A leucine on a loop of the target, a capsid protein from Circular genetic element sp., has a whole cluster of the binder's side chains gathered around it. Next to that loop run strands that offer glutamates, glutamines and a few small hydrophobic groups. The binder is a nanobody of 116 residues. All the structures and outcomes described here come from computation, and none from measurement.

The target, which may be one domain of the full protein: MTKGVSVTSSIITISGQTTELVPGTMEQEQVPLSLDILNREVLLIYAIDMNVQNPDALAGTNTFTEASLSSTSRTTLGRISDTNVMGFASKAIRAGGFVDGGVGFMEVSPETPTANSLDYIGIVSTNDFFVQVQGFQNVGVKQVDWRIWCARAKVTADIYAALVQGETLSA

The starting nanobody: EVQLVESGGGQVETGGSLRLSCQASGSVSLITKMAWFRQRPGKEREFVATINLLTDETTYGSSVKGRFTISRDNAKSTVYLQMNSLKPEDTAVYYCYAKTRRSESWGQGTQVTVSS

Computed backbone of the complex, before any changes:
Amino acid sequence: MTKGVSVTSSIITISGQTTELVPGTMEQEQVPLSLDILNREVLLIYAIDMNVQNPDALAGTNTFTEASLSSTSRTTLGRISDTNVMGFASKAIRAGGFVDGGVGFMEVSPETPTANSLDYIGIVSTNDFFVQVQGFQNVGVKQVDWRIWCARAKVTADIYAALVQGETLSA
Amino acid sequence: EVQLVESGGGQVETGGSLRLSCQASGSVSLITKMAWFRQRPGKEREFVATINLLTDETTYGSSVKGRFTISRDNAKSTVYLQMNSLKPEDTAVYYCYAKTRRSESWGQGTQVTVSS
Repeated sequence: MTKGVSVTSSIITISGQTTELVPGTMEQEQVPLSLDILNREVLLIYAIDMNVQNPDALAGTNTFTEASLSSTSRTTLGRISDTNVMGFASKAIRAGGFVDGGVGFMEVSPETPTANSLDYIGIVSTNDFFVQVQGFQNVGVKQVDWRIWCARAKVTADIYAALVQGETLSA
Repeated sequence: EVQLVESGGGQVETGGSLRLSCQASGSVSLITKMAWFRQRPGKEREFVATINLLTDETTYGSSVKGRFTISRDNAKSTVYLQMNSLKPEDTAVYYCYAKTRRSESWGQGTQVTVSS
């Protein structure tokens, strides 16, 4: 379907978990890949699932656990508006400002395309991708469990050059 | 699965130095990050230093930055923590930590005692 992209493997999964070392400080995990760079091999990502750990339930405090998945390294937690971010998840417990009980719960998960395995949502042209996790206002460290559905592909030289240039500029 | 064994702890006077070692065994090729944590008496375990084994990038806790150095042995699956200018506040059990993509491993800990 997509010109200049030729899928060369079946769909496989890659999974893991990423955990803060210091509460509230973003932690990043580098996930190495074994792509054949000389033959313009890339990884197509079809779906991303990210299960962030529940934030602490602390009266008078808004707490979050957030995570992002990116094609290149980051110094801050990613947002979907960032060009190198392919997935984002968040859970929040909002207890700040409540006097008579009751709390707000919010959850954001990565969207999965309704069109199935033929449409990818991200491309990785380097030998790695990255997962970030960060909690906010929690007492302890927080983690994210994650999984991607992906396949290997070869791309034409012009597409490959554009992907490499884009990742260099977005770092 | 990864096993970690710390060594090099002991007693040292204020201003002195110690070097801790952490030997990893088992699935060591899967380790992407190693770190040192410590637990001071009556306190929670806290982050000390980490090294990314893929890039050699290091990061330090604020209370030890400039005094402690994390490093690794290219020939062995061993990580070191060089502790200089030691203070009584550095007295703690020091734990080695290793991360693979799917798991975390902790060592048994080694005691460091800094006397006045």

Residues are numbered sequentially along each chain, not by an antibody scheme. That leucine is the target's Leu21, and it meets the nanobody's Phe37 and Phe47 in the framework, Thr50 in CDR2 and Tyr97 in CDR3. The nanobody's Lys33 and Lys99 form salt bridges with the target's Glu27 and Glu29, respectively. Each round makes one substitution in the current lead, the best nanobody so far, and is judged against it.

The first round changes asparagine 52 to aspartate in CDR2, where the asparagine only grazes the target's Gln30. The substitution is predicted to be damaging. Asp52 finds no lasting partner, and the binder's Arg101 loses contact with the target's Ile14. Aspartate keeps the shape of asparagine but trades its hydrogen-bond donor for a negative charge, probably a poor match for a strand that carries two glutamates.

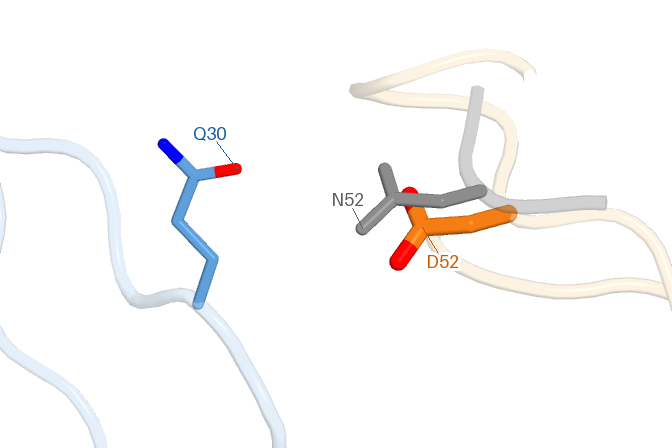
Asparagine 52 to aspartate near the target's Gln30, with the old side chain in gray, the new one in orange and target residues in blue. These views use one predicted model apiece and draw its polar contacts as dashes; the text counts only contacts that most of the models share.

Round two takes leucine 54 to isoleucine. This CDR2 leucine rests against the target's Gln30 and Pro32, and the swap is predicted to be damaging. Ile54 gives up Pro32 and only brushes Gln30. The two side chains are equally large, but isoleucine branches closer to the backbone, which may keep it from reaching the same surface.

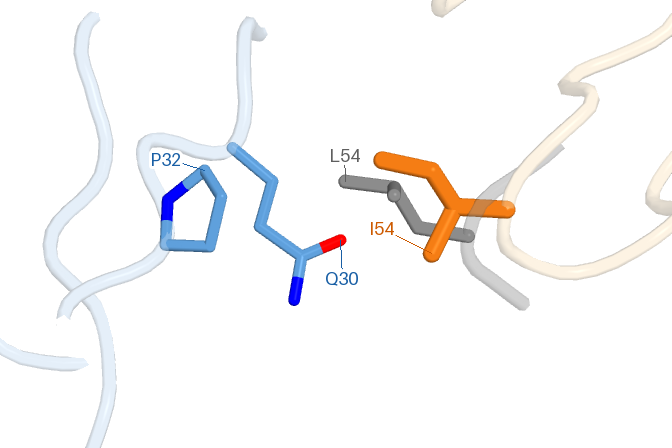
Leucine 54 to isoleucine, with the target's Gln30 and Pro32.

Next comes asparagine 52 to threonine, again replacing a side chain in faint contact with the target's Gln30. The prediction is that this is damaging. Thr52 has no stable contact with the target, and the binder's Arg101 again comes away from Ile14. Threonine is neutral, so charge cannot be all that matters here; the length and amide of asparagine seem to count too.

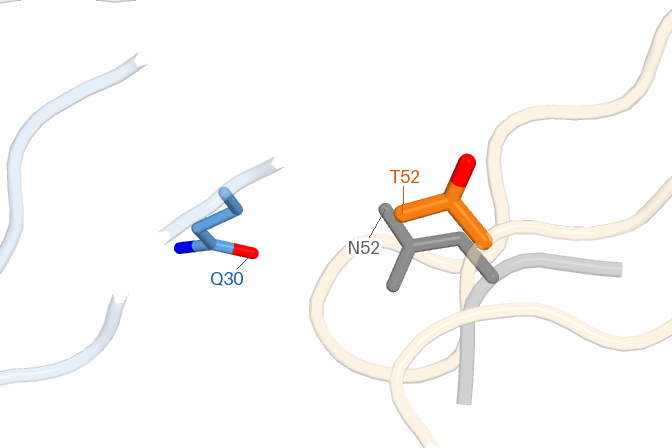
Asparagine 52 to threonine, with the target's Gln30.

Round four replaces the same residue at the edge of the target's Gln30, changing asparagine 52 to phenylalanine. This is predicted to be severely damaging. The nanobody can no longer be placed reliably on the target, so there are no new contacts to read. A large ring plausibly has too little room beside this polar strand.

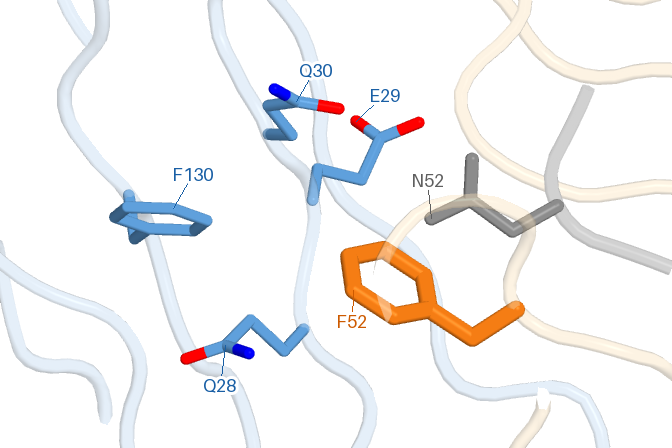
Asparagine 52 to phenylalanine, with the target's Gln28, Glu29, Gln30 and Phe130.

In CDR3, round five changes arginine 101 to leucine. The arginine lies against the target's Ile14, Ser15, Val31 and Trp146, donates a hydrogen bond to the Ser15 backbone, and pairs its own backbone with that of Gln17. The substitution is predicted to be advantageous and joins the current lead. Leu101 keeps the backbone bond to Gln17 and settles against Glu29 and Val31, letting the other contacts go. Elsewhere, the binder's Thr32 gains a hydrogen bond to Glu29, and its Asn52 gains one to Gln30. A compact hydrophobic side chain may suit this partly greasy patch and let the neighbouring loops sit more snugly.

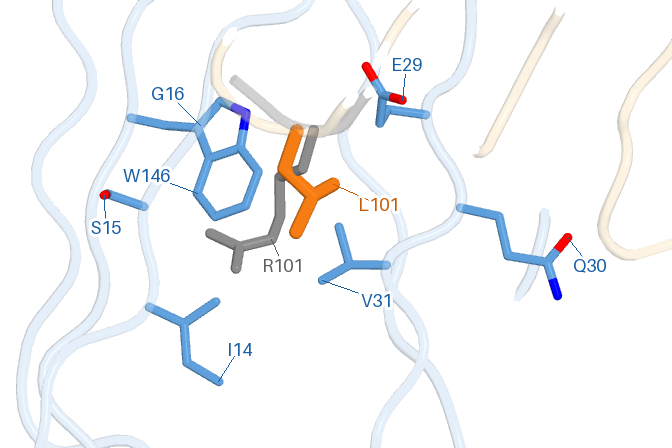
Arginine 101 to leucine, with target residues including Ile14, Ser15, Glu29, Val31 and Trp146.

Round six changes threonine 58 to isoleucine, at a CDR2 position with no consistent target contact. It is predicted to be damaging. Ile58 does not engage the target either, and the bond from the binder's Asn52 to Gln30 disappears. The effect looks indirect, perhaps a small shift of CDR2.

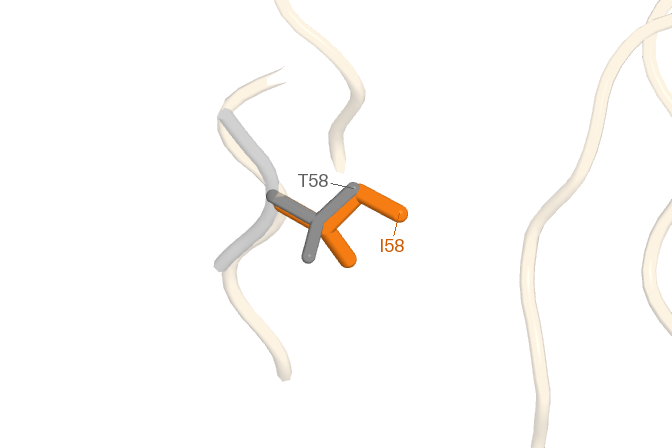
Threonine 58 to isoleucine, with no target residue close enough to be drawn.

The following round takes threonine 50 to phenylalanine, within the cluster around the target's Leu21. The predicted effect is severely damaging, and no dependable arrangement of the complex emerges. With two framework phenylalanines already against that leucine, another ring probably crowds the space it occupies.

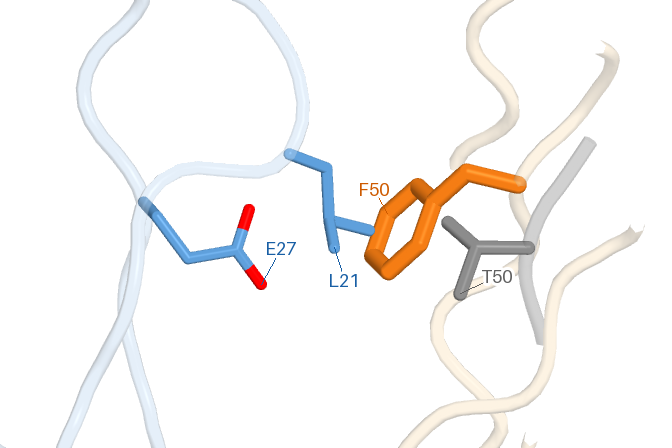
Threonine 50 to phenylalanine, with the target's Leu21 and Glu27.

Round eight revisits asparagine 52 to aspartate, now that the asparagine is hydrogen-bonded to the target's Gln30. Here the substitution is predicted to be severely damaging, leaving the nanobody's position uncertain. The penalty is larger than in round one, possibly because the amide now has a bond to lose.

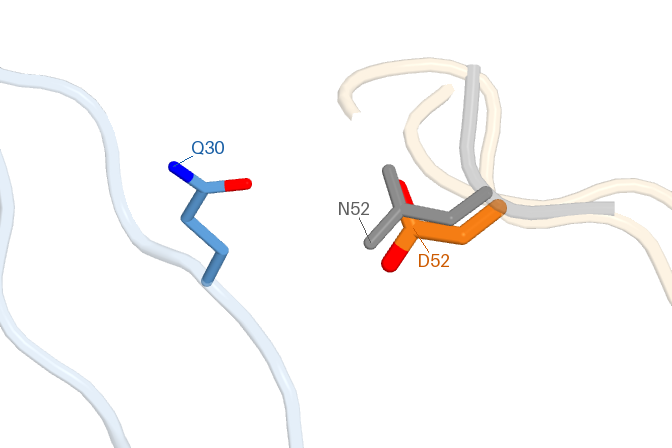
Asparagine 52 to aspartate in the Leu101 nanobody, with the target's Gln30.

In round nine, leucine 54 to phenylalanine alters the side chain that covers the target's Gln30 and Pro32. It is predicted to be damaging. Phe54 touches both of the same residues, so the contacts alone do not explain the result.

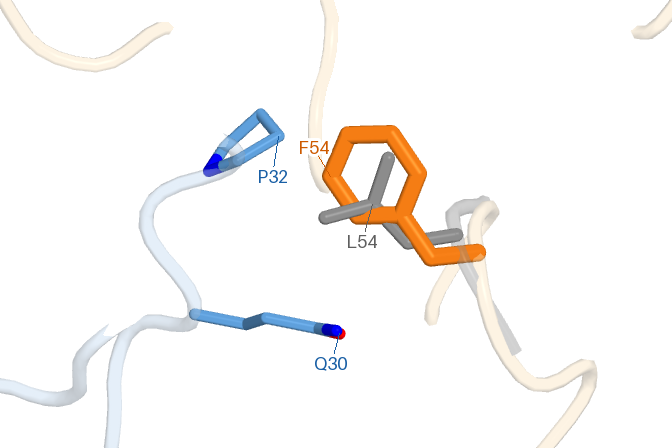
Leucine 54 to phenylalanine, with the target's Gln30 and Pro32.

Round ten changes leucine 54 to serine, at that same contact with the target's Gln30 and Pro32. This one is predicted to be severely damaging. Ser54 forms a hydrogen bond to Gln30, but the hydrophobic contact with Pro32 goes, as does the bond from the binder's Asn52 to Gln30. Taken with isoleucine and phenylalanine, this suggests that the spot prefers a nonpolar side chain of leucine's particular shape.

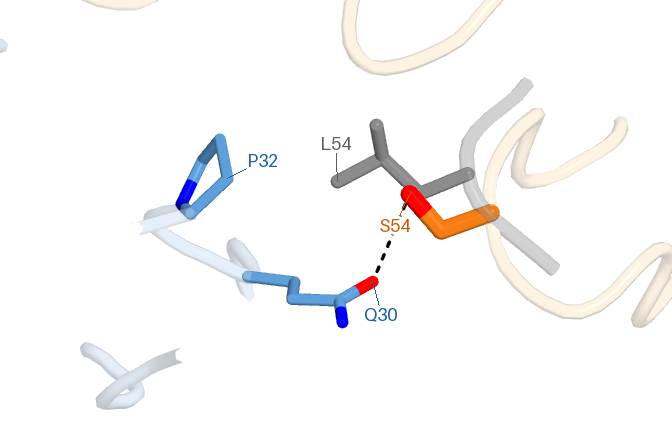
Leucine 54 to serine, with the target's Gln30 and Pro32.

Then comes leucine 101 to phenylalanine. The leucine touches the target's Glu29 and Val31 and shares a backbone hydrogen bond with Gln17. Replacing it is predicted to be severely damaging, and the modelled complex becomes unreliable. Since the long but flexible arginine could be accommodated, the likely obstacle is the ring's rigid width.

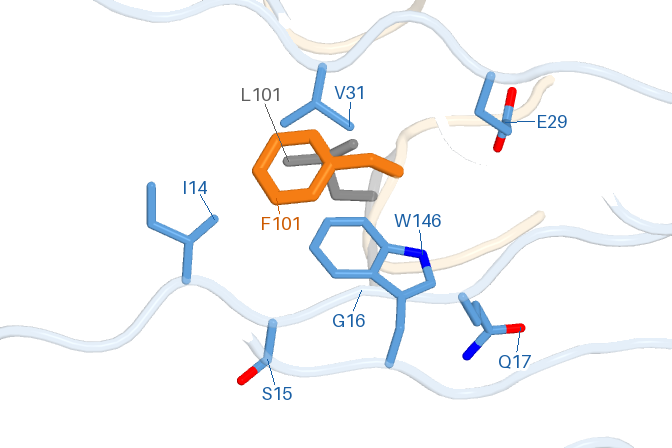
Leucine 101 to phenylalanine, with target residues including Gln17, Glu29, Val31 and Trp146.

Round twelve changes glutamate 104 to alanine, where the CDR3 glutamate is hydrogen-bonded to the target's Thr19. The substitution is predicted to be advantageous and is carried forward. Ala104 makes no lasting target contact, but the binder's Arg102 gains a backbone hydrogen bond with the target's Gln17. The old bond may have been worth little, and shedding a negative charge could help near an acidic site or let CDR3 adjust.

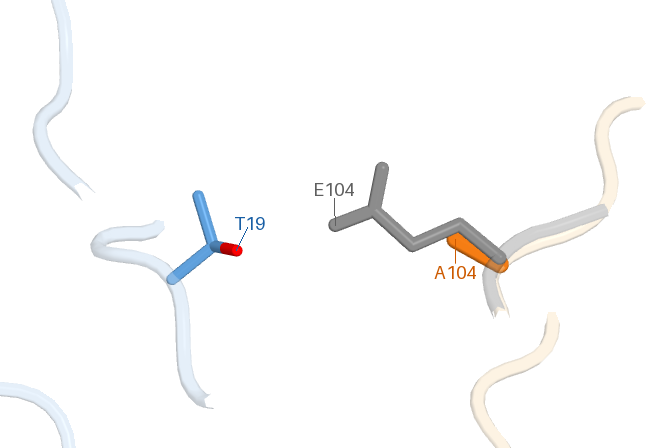
Glutamate 104 to alanine, with the target's Thr19.

Also in CDR3, round thirteen takes threonine 100 to methionine. The threonine makes only glancing contact with the target's Glu29, and the change is predicted to be damaging. Met100 is just as marginal. The binder's Leu101 picks up the target's Trp146 but leaves Glu29, and Thr32 loses its bond to that glutamate. Position 100 may matter mainly for how it sets up its neighbours.

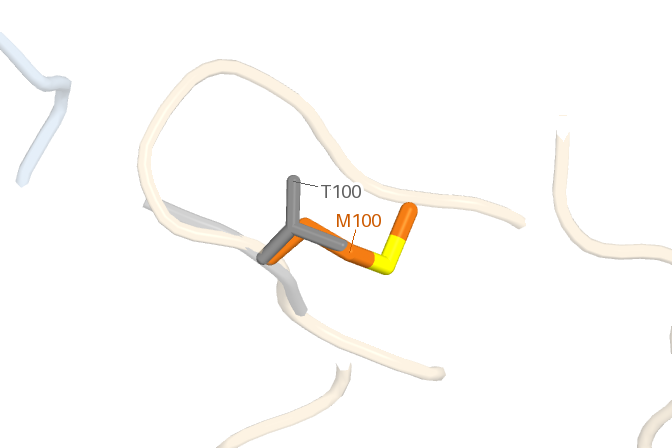
Threonine 100 to methionine, with no target residue close enough to be drawn.

Round fourteen applies asparagine 52 to aspartate to the lead carrying Ala104, in which the asparagine still bonds to the target's Gln30. The result is predicted to be severely damaging. Asp52 holds no contact with the target, and the binder's Arg102 loses its bond to Gln17. In all three backgrounds, the neutral amide appears to suit this strand better than a carboxylate.

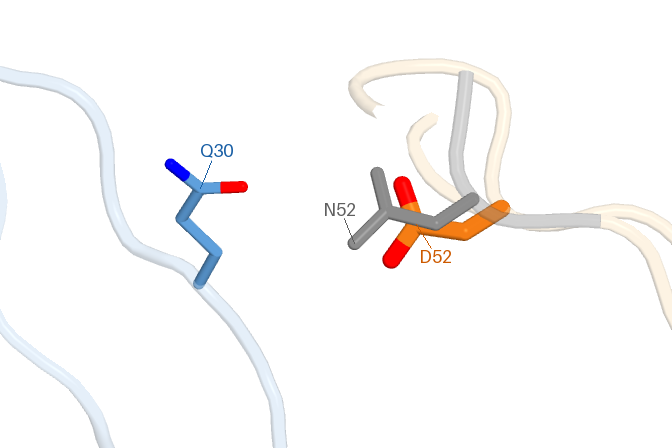
Asparagine 52 to aspartate in the Leu101 and Ala104 nanobody, with the target's Gln30.

Threonine 100 to isoleucine follows, at the position that just skims the target's Glu29. It is predicted to be severely damaging, with no trustworthy placement of the nanobody. Both replacements here are larger and lack threonine's hydroxyl, so either property could be disturbing CDR3.

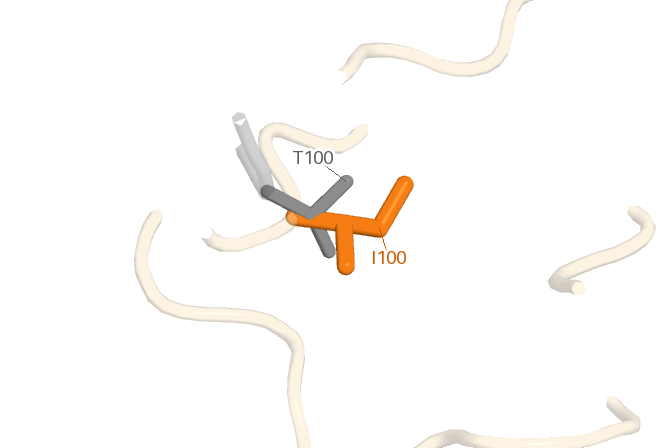
Threonine 100 to isoleucine, with no target residue close enough to be drawn.

Round sixteen changes threonine 55 to asparagine in CDR2, where the threonine lightly touches the target's Gln30. This is predicted to be advantageous, and the design becomes the current lead. Asn55 forms a hydrogen bond to Gln30, probably because its amide reaches farther than the hydroxyl did. The gain comes even though the binder's Tyr97 leaves Leu21 and its Arg102 loses the bond to Gln17.

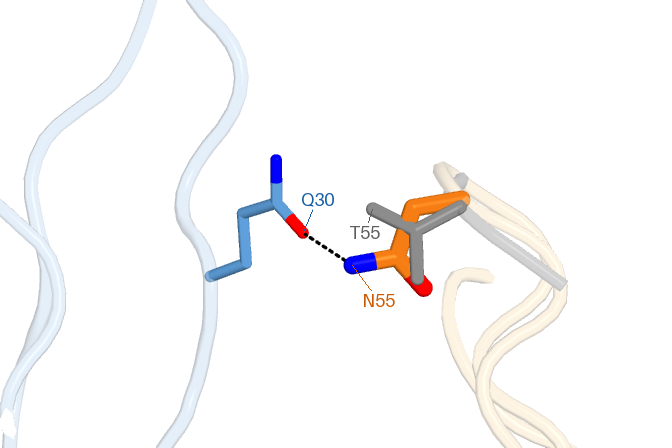
Threonine 55 to asparagine, with the target's Gln30.

The best design overall combines arginine 101 to leucine, glutamate 104 to alanine and threonine 55 to asparagine. It is predicted to be a large improvement on the starting nanobody, and its interface is modelled with confidence.

The final nanobody: EVQLVESGGGQVETGGSLRLSCQASGSVSLITKMAWFRQRPGKEREFVATINLLNDETTYGSSVKGRFTISRDNAKSTVYLQMNSLKPEDTAVYYCYAKTLRSASWGQGTQVTVSS

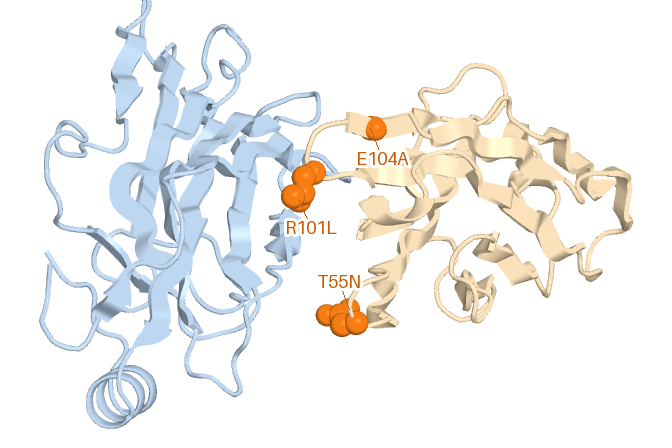
The whole final complex, with the target in pale blue, the binder in pale orange and the side chains that differ from the start as orange spheres.

For this target, the predictions favor a binder that cups Leu21 and follows the nearby strands. The binder's Phe37, Phe47 and small Thr50 surround that leucine, with Phe47 also meeting Val22. Its Lys33 and Lys99 pair with the target's Glu27 and Glu29, Thr32 adds a hydrogen bond to Glu29, and Lys99 also bonds to the Gln17 backbone. Of these binder positions only 50 was varied, so the case for the others rests on their modelled contacts.

The target's Gln30 is best served by neutral amides at binder positions 52 and 55. Leucine is favored at 54, against Gln30 and Pro32, and at 101, against Glu29 and Val31, where the backbone also pairs with Gln17. Alanine is preferred to glutamate at 104, and threonine to the larger hydrophobic residues tried at 58 and 100. The predictions argue most strongly against phenylalanine at 50, 52 or 101, aspartate at 52, serine at 54 and isoleucine at 100.